Engineer: The target is [ribosomal protein bS18]-alanine N-acetyltransferase from Actinomycetota: MRIELRRLTLSDLGEIDRIERQAYPTPWSRSMFAGELAKPSSISLGAFDADEQHMVGYLIISRYVDAWHIMNVAVDPPLRRHGIATQLLEELFNLTEGDPRRGYTLEVRVSNAHAIALYERLGFQATGVRRGYYTDNREDALIMWKDPVRVRQVG

The starting design is a 63-residue minibinder: MTVREQIKLYLKLVYDAKNKEKKKEIADKADKKFGLNDDDIELLAEIFYEIDKEREEEYLKNN

Backbone model:
Amino acid sequence: MRIELRRLTLSDLGEIDRIERQAYPTPWSRSMFAGELAKPSSISLGAFDADEQHMVGYLIISRYVDAWHIMNVAVDPPLRRHGIATQLLEELFNLTEGDPRRGYTLEVRVSNAHAIALYERLGFQATGVRRGYYTDNREDALIMWKDPVRVRQVG
Amino acid sequence: MTVREQIKLYLKLVYDAKNKEKKKEIADKADKKFGLNDDDIELLAEIFYEIDKEREEEYLKNN
Repeated sequence: MRIELRRLTLSDLGEIDRIERQAYPTPWSRSMFAGELAKPSSISLGAFDADEQHMVGYLIISRYVDAWHIMNVAVDPPLRRHGIATQLLEELFNLTEGDPRRGYTLEVRVSNAHAIALYERLGFQATGVRRGYYTDNREDALIMWKDPVRVRQVG
Repeated sequence: MTVREQIKLYLKLVYDAKNKEKKKEIADKADKKFGLNDDDIELLAEIFYEIDKEREEEYLKNN
């Protein structure tokens, strides 16, 4: 499957909501997605099947003073483990490279071994735990950090 | 204070919350308080855009 990546707009909310409800037990509302999509300080990327032109995943980040915060990452459940999340995150790093003030941070369920392993391969490290963070089952969140991505330089 | 201004005050709390679960809780409360639905999506987007611009301007003034 070939994947095309592009910025998302409000017109994508229907497909975002479809994937979100399938991916998470406590999904964000459309209004919460609309808020992030409207913010110039946020980056929202979609992954699309190049042939079918339907959404297969998305990534939303917000700019904070000292970090890009990965707010939401989802891949259509049948298509998980095909490298879609990796492609989204690598494009994000390309779009945000060259800011030495901002690394990247996220929260992930401590039980989500696959996501944790993916983030570790991408340069994230565990830096803490927020106890009882997830409201559905009071699961702890692992807090992860990745250092700023440098611009490639000749010399 | 207009209803729009009241909504904006709540959405500032959503914007300023430091973690995603808290943002979600506040957003859900605001949706219920003001009866927000799909018809309000463009209004919500406008208000969040305003807040984001205001916060960026405040950051630049202080740094």

How does it sit?

Analyst: Structures and outcomes here are computed predictions, not assay measurements. In binder helix 2, K20 forms a salt bridge with target E107, E21 lies against target Y133 and Y134, and K23, K24 and A27 gather around target M32. Helix 3 runs from target R30 past G35 and P40 to V65, with binder D52 hydrogen bonding to target S41. Each candidate is compared with the parent, the best design so far.

Engineer: The first candidate carries E25S and Y59I. In helix 2, E25 grazes target T135, while Y59 in helix 3 rests on target V65. What happens?

Analyst: The ranking is essentially unchanged, so the parent stays. Neither new residue holds a steady contact, which suggests that the old contacts contribute little in this design.

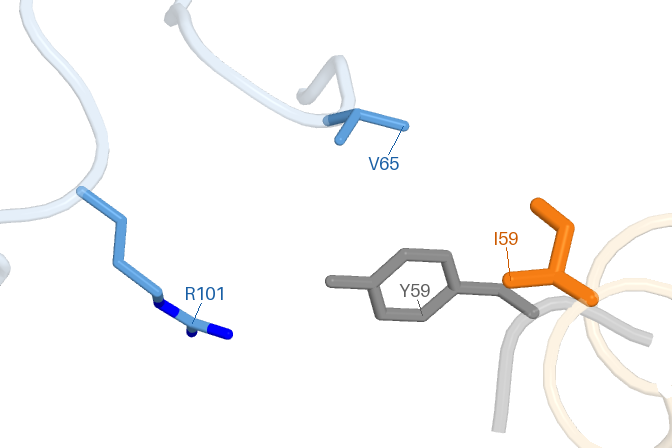
Y59I near target V65 and R101, with the old side chain gray, the new one orange and target residues blue. Here and below, any dashes link polar atoms that lie close in one sampled model; the description keeps to bonds found in a majority of the models.

Engineer: What about N19S with I41V? Loop residue N19 lies against target Y133, and I41 in helix 3 against target R30 and A34.

Analyst: Predicted affinity increases, and this becomes the parent. S19 adds a hydrogen bond to Y133, while V41 only brushes the surface. Binder K20 switches its salt bridge from target E107 to E20, and the backbone of binder Y15 bonds to target Y64. Either mutation could drive this resettling.

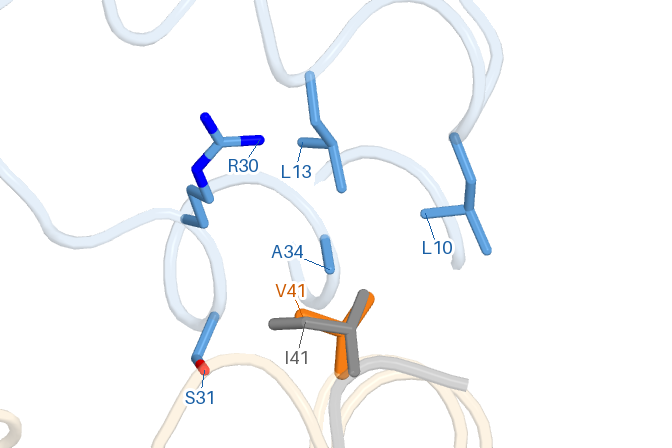
I41V among target L10, L13, R30, S31 and A34.

Engineer: D52 in helix 3 touches target K39 and P40, and hydrogen bonds to both backbone and side chain of S41. How does D52E fare?

Analyst: It ranks far worse. The binder shifts, and glutamate keeps only the P40 contact. The charge is the same, so the extra methylene probably carries the carboxylate beyond where S41 can bond to it.

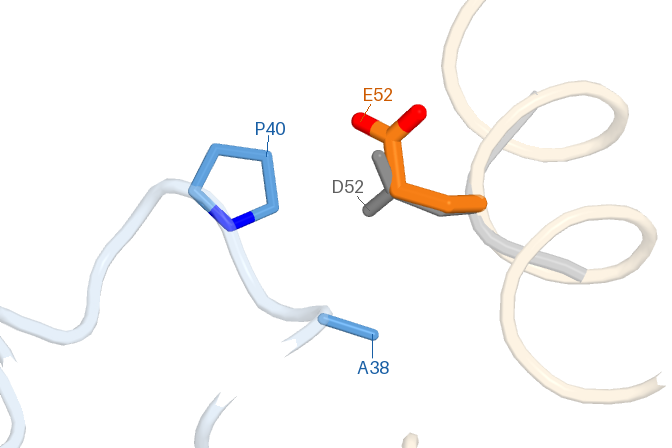
D52E near target A38 and P40, with the old binder laid onto the new pose.

Engineer: Next come E21K and F48Q. E21 pairs with target R109 and touches Y134, close to the like-charged D136. F48 in helix 3 covers target G35.

Analyst: The calculation strongly disfavors the pair. No reliable pose emerges, so contacts cannot explain it. Lysine facing R109 and a loss of nonpolar cover over G35 are both plausible costs.

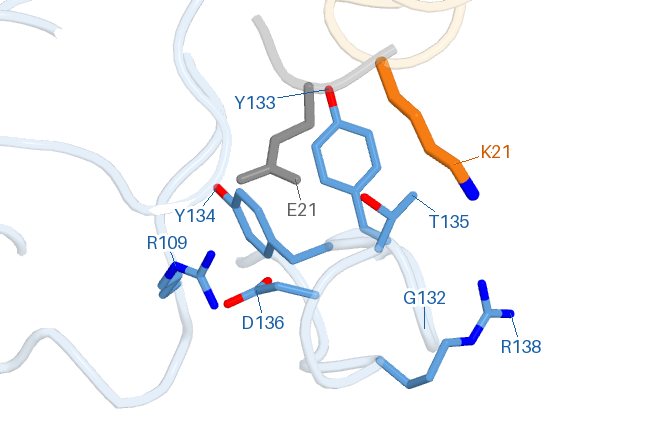
E21K with target R109, Y133, Y134 and D136.

Engineer: And K20E with D52Q? Binder K20 pairs with target E20 and lies against Y24, W28 and N72, while binder D52 holds target S41.

Analyst: Predicted affinity decreases sharply, and the binder has no dependable placement. The reversal may set two acids against each other, and glutamine may miss S41, but their effects cannot be separated.

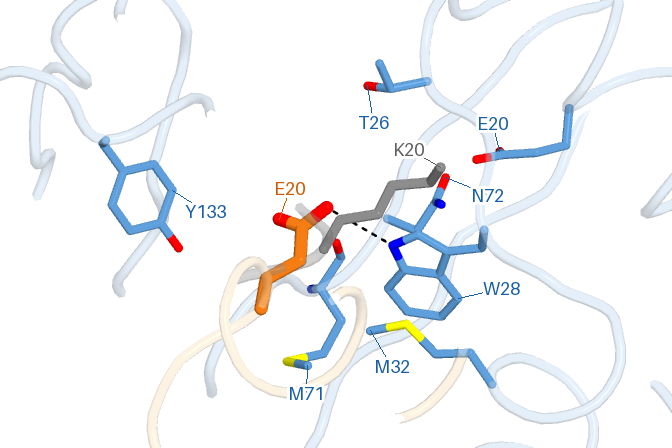
Binder K20E with target E20, W28, M71 and N72.

Engineer: A45 in helix 3 only skims target A34 and A38. What does A45L do?

Analyst: This candidate ranks much worse. Leucine reaches target L10 and A34, but binder Y49 leaves target P40, and binder D52 loses its bond to the target S41 backbone. The added bulk seems to unseat contacts further along the helix.

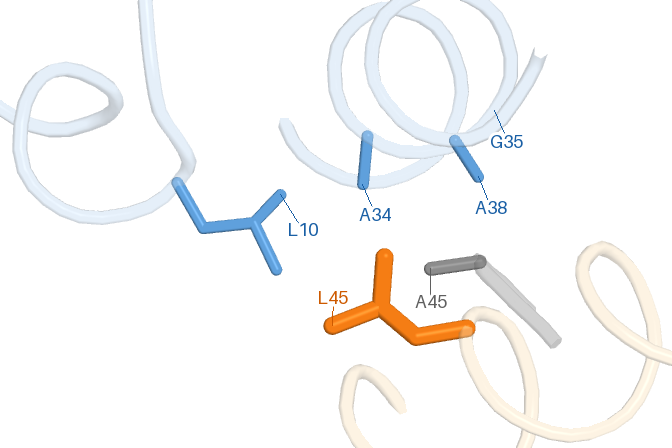
A45L beside target L10, A34, G35 and A38.

Engineer: Consider E21F with N37G. E21 still sits by target R109, Y134 and D136, and loop residue N37 lightly touches target S31.

Analyst: The calculation favors them, and both carry forward. F21 lies against target Y133, Y134 and T135, and the G37 backbone bonds to S31. An aromatic ring may suit the tyrosines while removing repulsion from D136, and glycine may ease the loop's approach. Neither is tested alone.

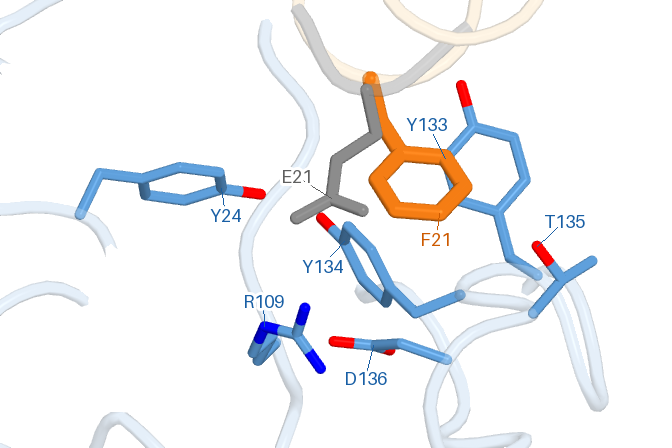
E21F among target R109, Y133, Y134, T135 and D136.

Engineer: What of F21T plus K24M? F21 has those new contacts, and K24 in helix 2 lines target T26, P27 and W28, bonding to the P27 backbone.

Analyst: Together they rank far worse, and the pose moves. T21 bonds to the backbone of target Y133, while M24 touches target T26, W28 and M32 without the P27 bond. Losing either the aromatic packing or that bond could be responsible.

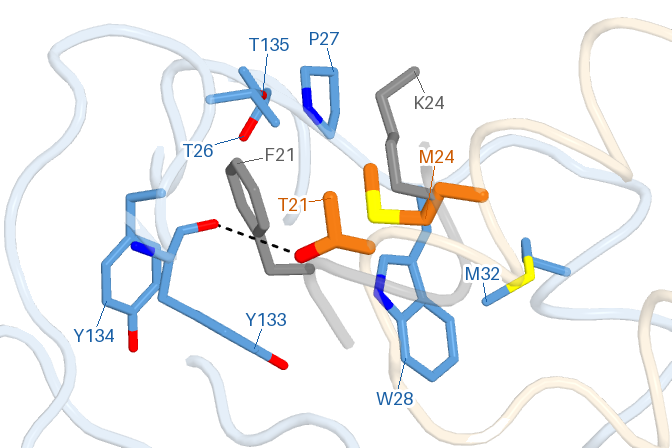
K24M and F21T with target T26, P27, W28, M32 and Y133 to T135.

Engineer: Loop residue K18 rests on target Y64 and H69, its backbone bonding to H69. How does K18R compare?

Analyst: Predicted affinity decreases. Arginine keeps Y64 and forms a salt bridge with target D66, but leaves H69, and binder Y15, S19 and K20 each lose a polar contact. The larger charged group apparently disturbs the surrounding loop.

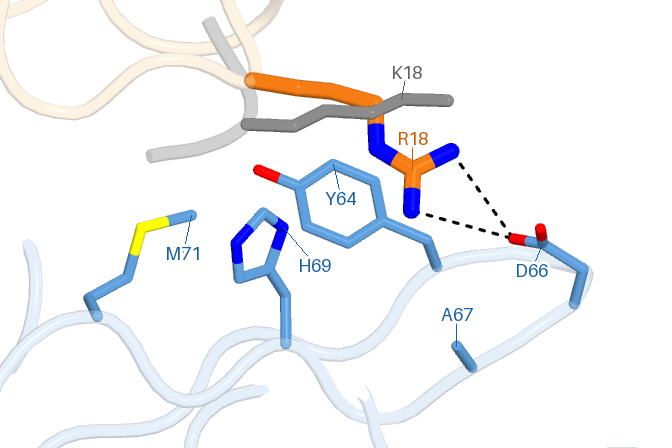
K18R near target Y64, D66 and H69.

Engineer: Suppose that lysine changes through K18T, together with F48S, where the ring touches target G35 and K39.

Analyst: That is disfavored by the calculation. T18 has no lasting contact, and S48 keeps only G35. Both may simply be too short to reach their former partners.

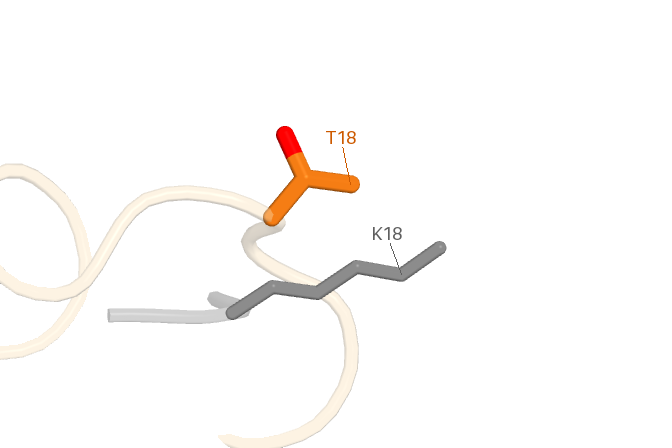
K18T with the old binder laid onto the new pose and no target residue close enough to draw.

Engineer: How about D40Q and D52Y? Loop residue D40 grazes target S31, and D52 contacts target K39, P40 and S41.

Analyst: The candidate ranks worse. In a shifted pose, Q40 finds no steady partner and Y52 touches only P40. As with D52E, losing the S41 bonds is a likely cause, though D40Q may contribute.

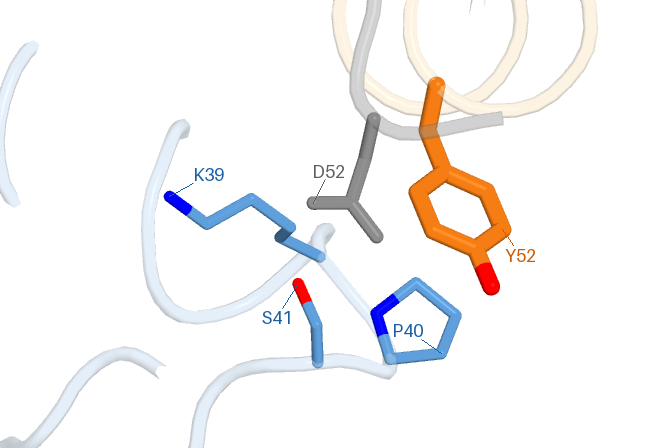
D52Y beside target K39, P40 and S41.

Engineer: Now take K18D with V41I. K18 lies on target Y64 and H69, and V41 now nestles against target L13, R30 and A34.

Analyst: There is a large decrease in predicted affinity. D18 merely brushes target R130, while I41 trades target L13 for L10. The lost loop contacts are the likelier cost, given the other replacements of K18, but this pair does not isolate them.

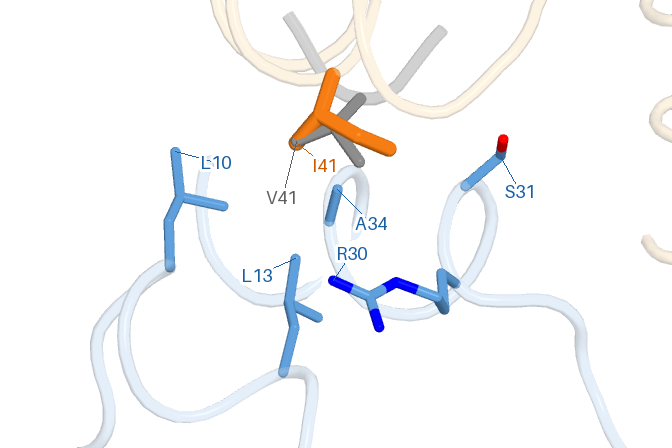
V41I among target L10, L13, R30 and A34.

Engineer: Loop residue D38 makes a salt bridge with target R21 and leans on R30. What follows from D38N?

Analyst: It is heavily disfavored by the calculation, with no trustworthy pose to inspect. Asparagine keeps roughly the size but removes the charge, so attraction to these arginines is probably important.

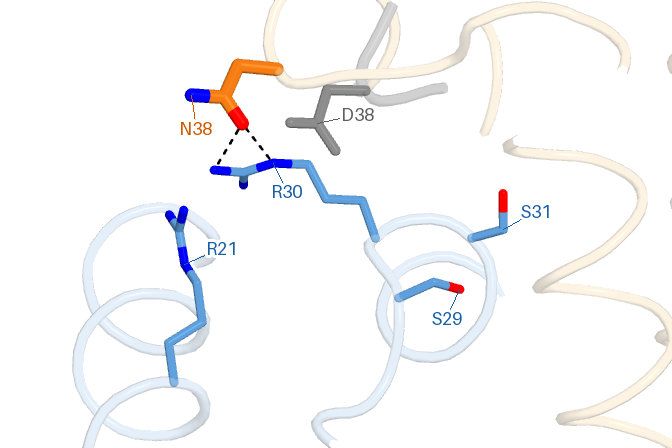
D38N with target R21, S29, R30 and S31.

Engineer: And V41Q with A45F? V41 meets target L13, R30 and A34, and A45 also sits on A34.

Analyst: They rank far worse. Q41 hydrogen bonds to R30 and F45 reaches target L10, L37 and A38, but the binder shifts, and its K18 loses target Y64 and the H69 bond. As with A45L, bulk at position 45 may prevent close seating, though glutamine could share the blame.

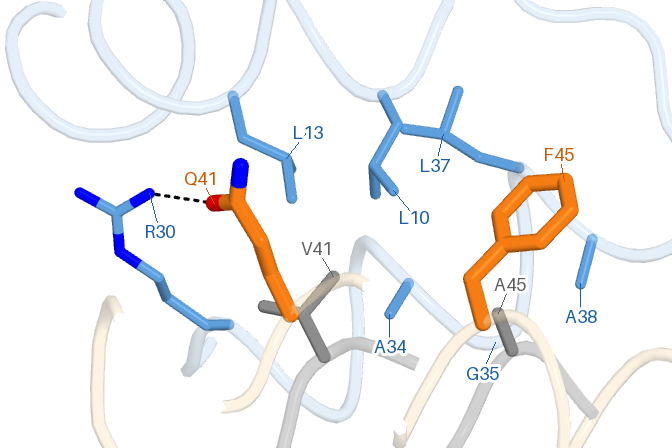
V41Q and A45F with target L10, L13, R30, A34, L37 and A38.

Engineer: F48 lies over target G35 and K39. What does F48M do on its own?

Analyst: It ranks better and becomes the parent. Methionine keeps the same partners, so its own contacts do not explain the gain. Its flexible chain may fit more easily, and elsewhere binder Y15 gains packing against target Y64, and binder K24 against target M32.

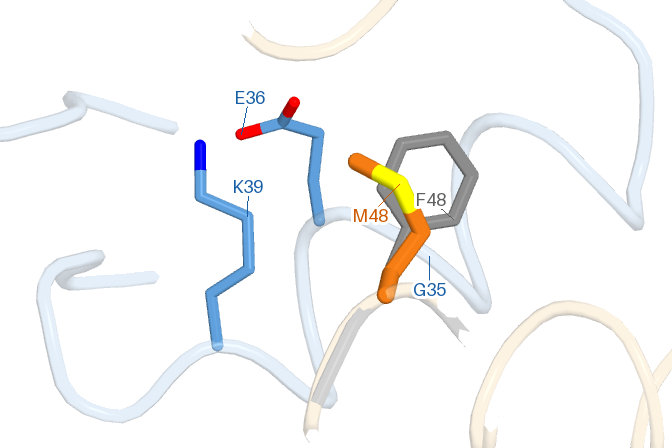
F48M beside target G35, E36 and K39.

Engineer: What about K18S and K23Y? K18 now pairs with target D66 besides touching Y64 and H69. K23 in helix 2 pairs with target E36, bonds to Y64 and lies against W28 and M71, near the like-charged K39.

Analyst: Predicted affinity falls steeply. S18 holds no stable contact, and Y23 touches target M32 and hydrogen bonds to E36. Both salt bridges disappear, and either loss could matter.

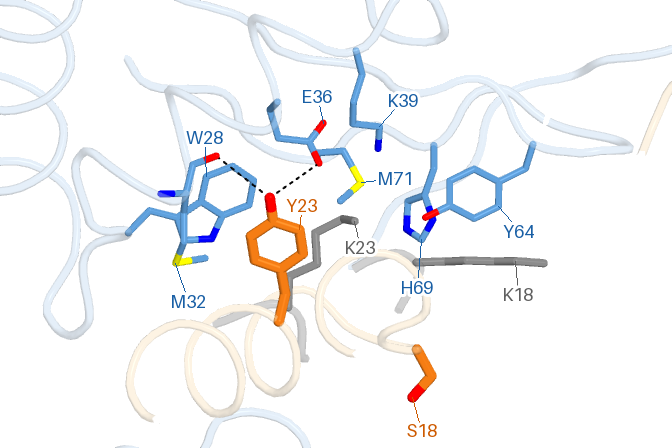
K23Y and K18S with target W28, M32, E36, Y64 and H69.

Engineer: Binder D31 in helix 2 makes only glancing contact with target S29. How does D31F come out?

Analyst: It is favored by the calculation and joins the parent. The ring settles on target M32, whose nonpolar, sulfur-bearing side chain suits aromatic partners. That packing probably outweighs the loss of a salt bridge from binder D38 to target R30, whose backbone D38 now bonds to instead.

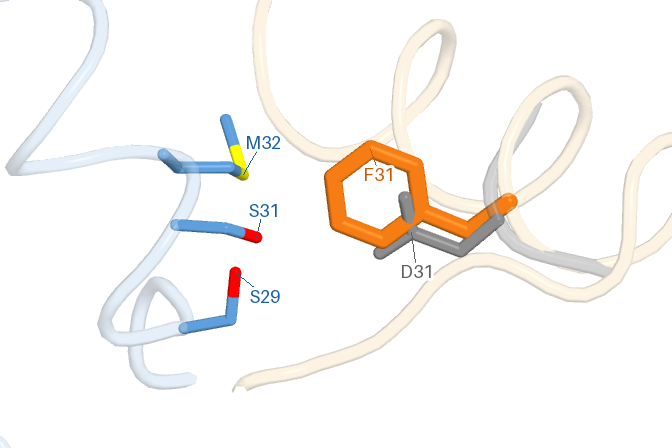
D31F near target S29, S31 and M32.

Engineer: And V41A with L44I? V41 touches target L13, R30 and A34, and L44, a turn along helix 3, rests on target S31.

Analyst: Predicted affinity is about level, so the parent is kept. I44 still touches S31, and A41 exchanges its packing for a backbone hydrogen bond to S31. These changes may offset each other.

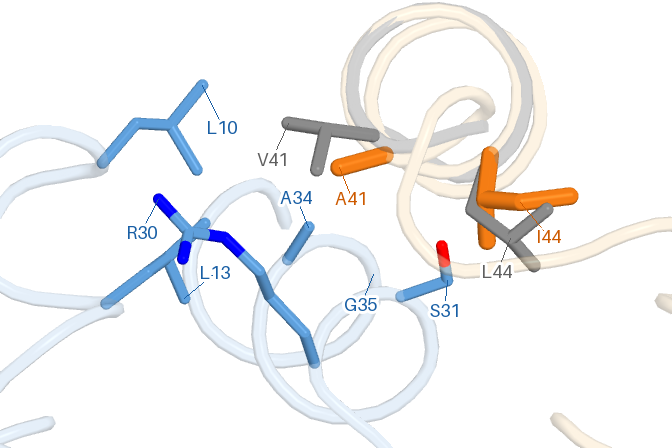
V41A and L44I with target L13, R30, S31 and A34.

Engineer: Which design is best overall?

Analyst: The one carrying N19S, E21F, D31F, N37G, I41V and F48M. It ranks far better than the start and has a confidently predicted interface: MTVREQIKLYLKLVYDAKSKFKKKEIADKAFKKFGLGDDDVELLAEIMYEIDKEREEEYLKNN

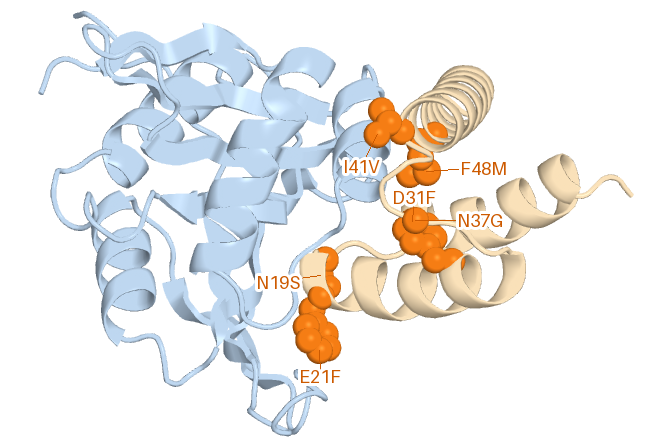
The final complex, with the target pale blue, the binder pale orange and side chains that differ from the start as orange spheres.

Engineer: What does this target want from a binder?

Analyst: The predictions favor precisely placed charges. The clearest cases are aspartate at binder position 52 for target S41, aspartate at 38 near the target's arginines, and lysine at 18 against target Y64, D66 and H69. Lysines at 20 and 23, facing target E20 and E36, and at 24 along T26 to W28, also look worth keeping, though they change only in paired mutations.

Around these, the predictions favor nonpolar packing: phenylalanine at 31 on target M32, and methionine at 48 over target G35 and K39. Phenylalanine at 21 by target Y134, serine at 19, glycine at 37 and valine at 41 have support only as parts of pairs. Position 45 does best as alanine among the residues tried.

They disfavor bulk at 45, a longer side chain at 52 and loss of charge at 38. Even conservative swaps can lower predicted affinity, and a new local contact tends not to pay when the binder loses its hold on target S41 or on Y64 and H69.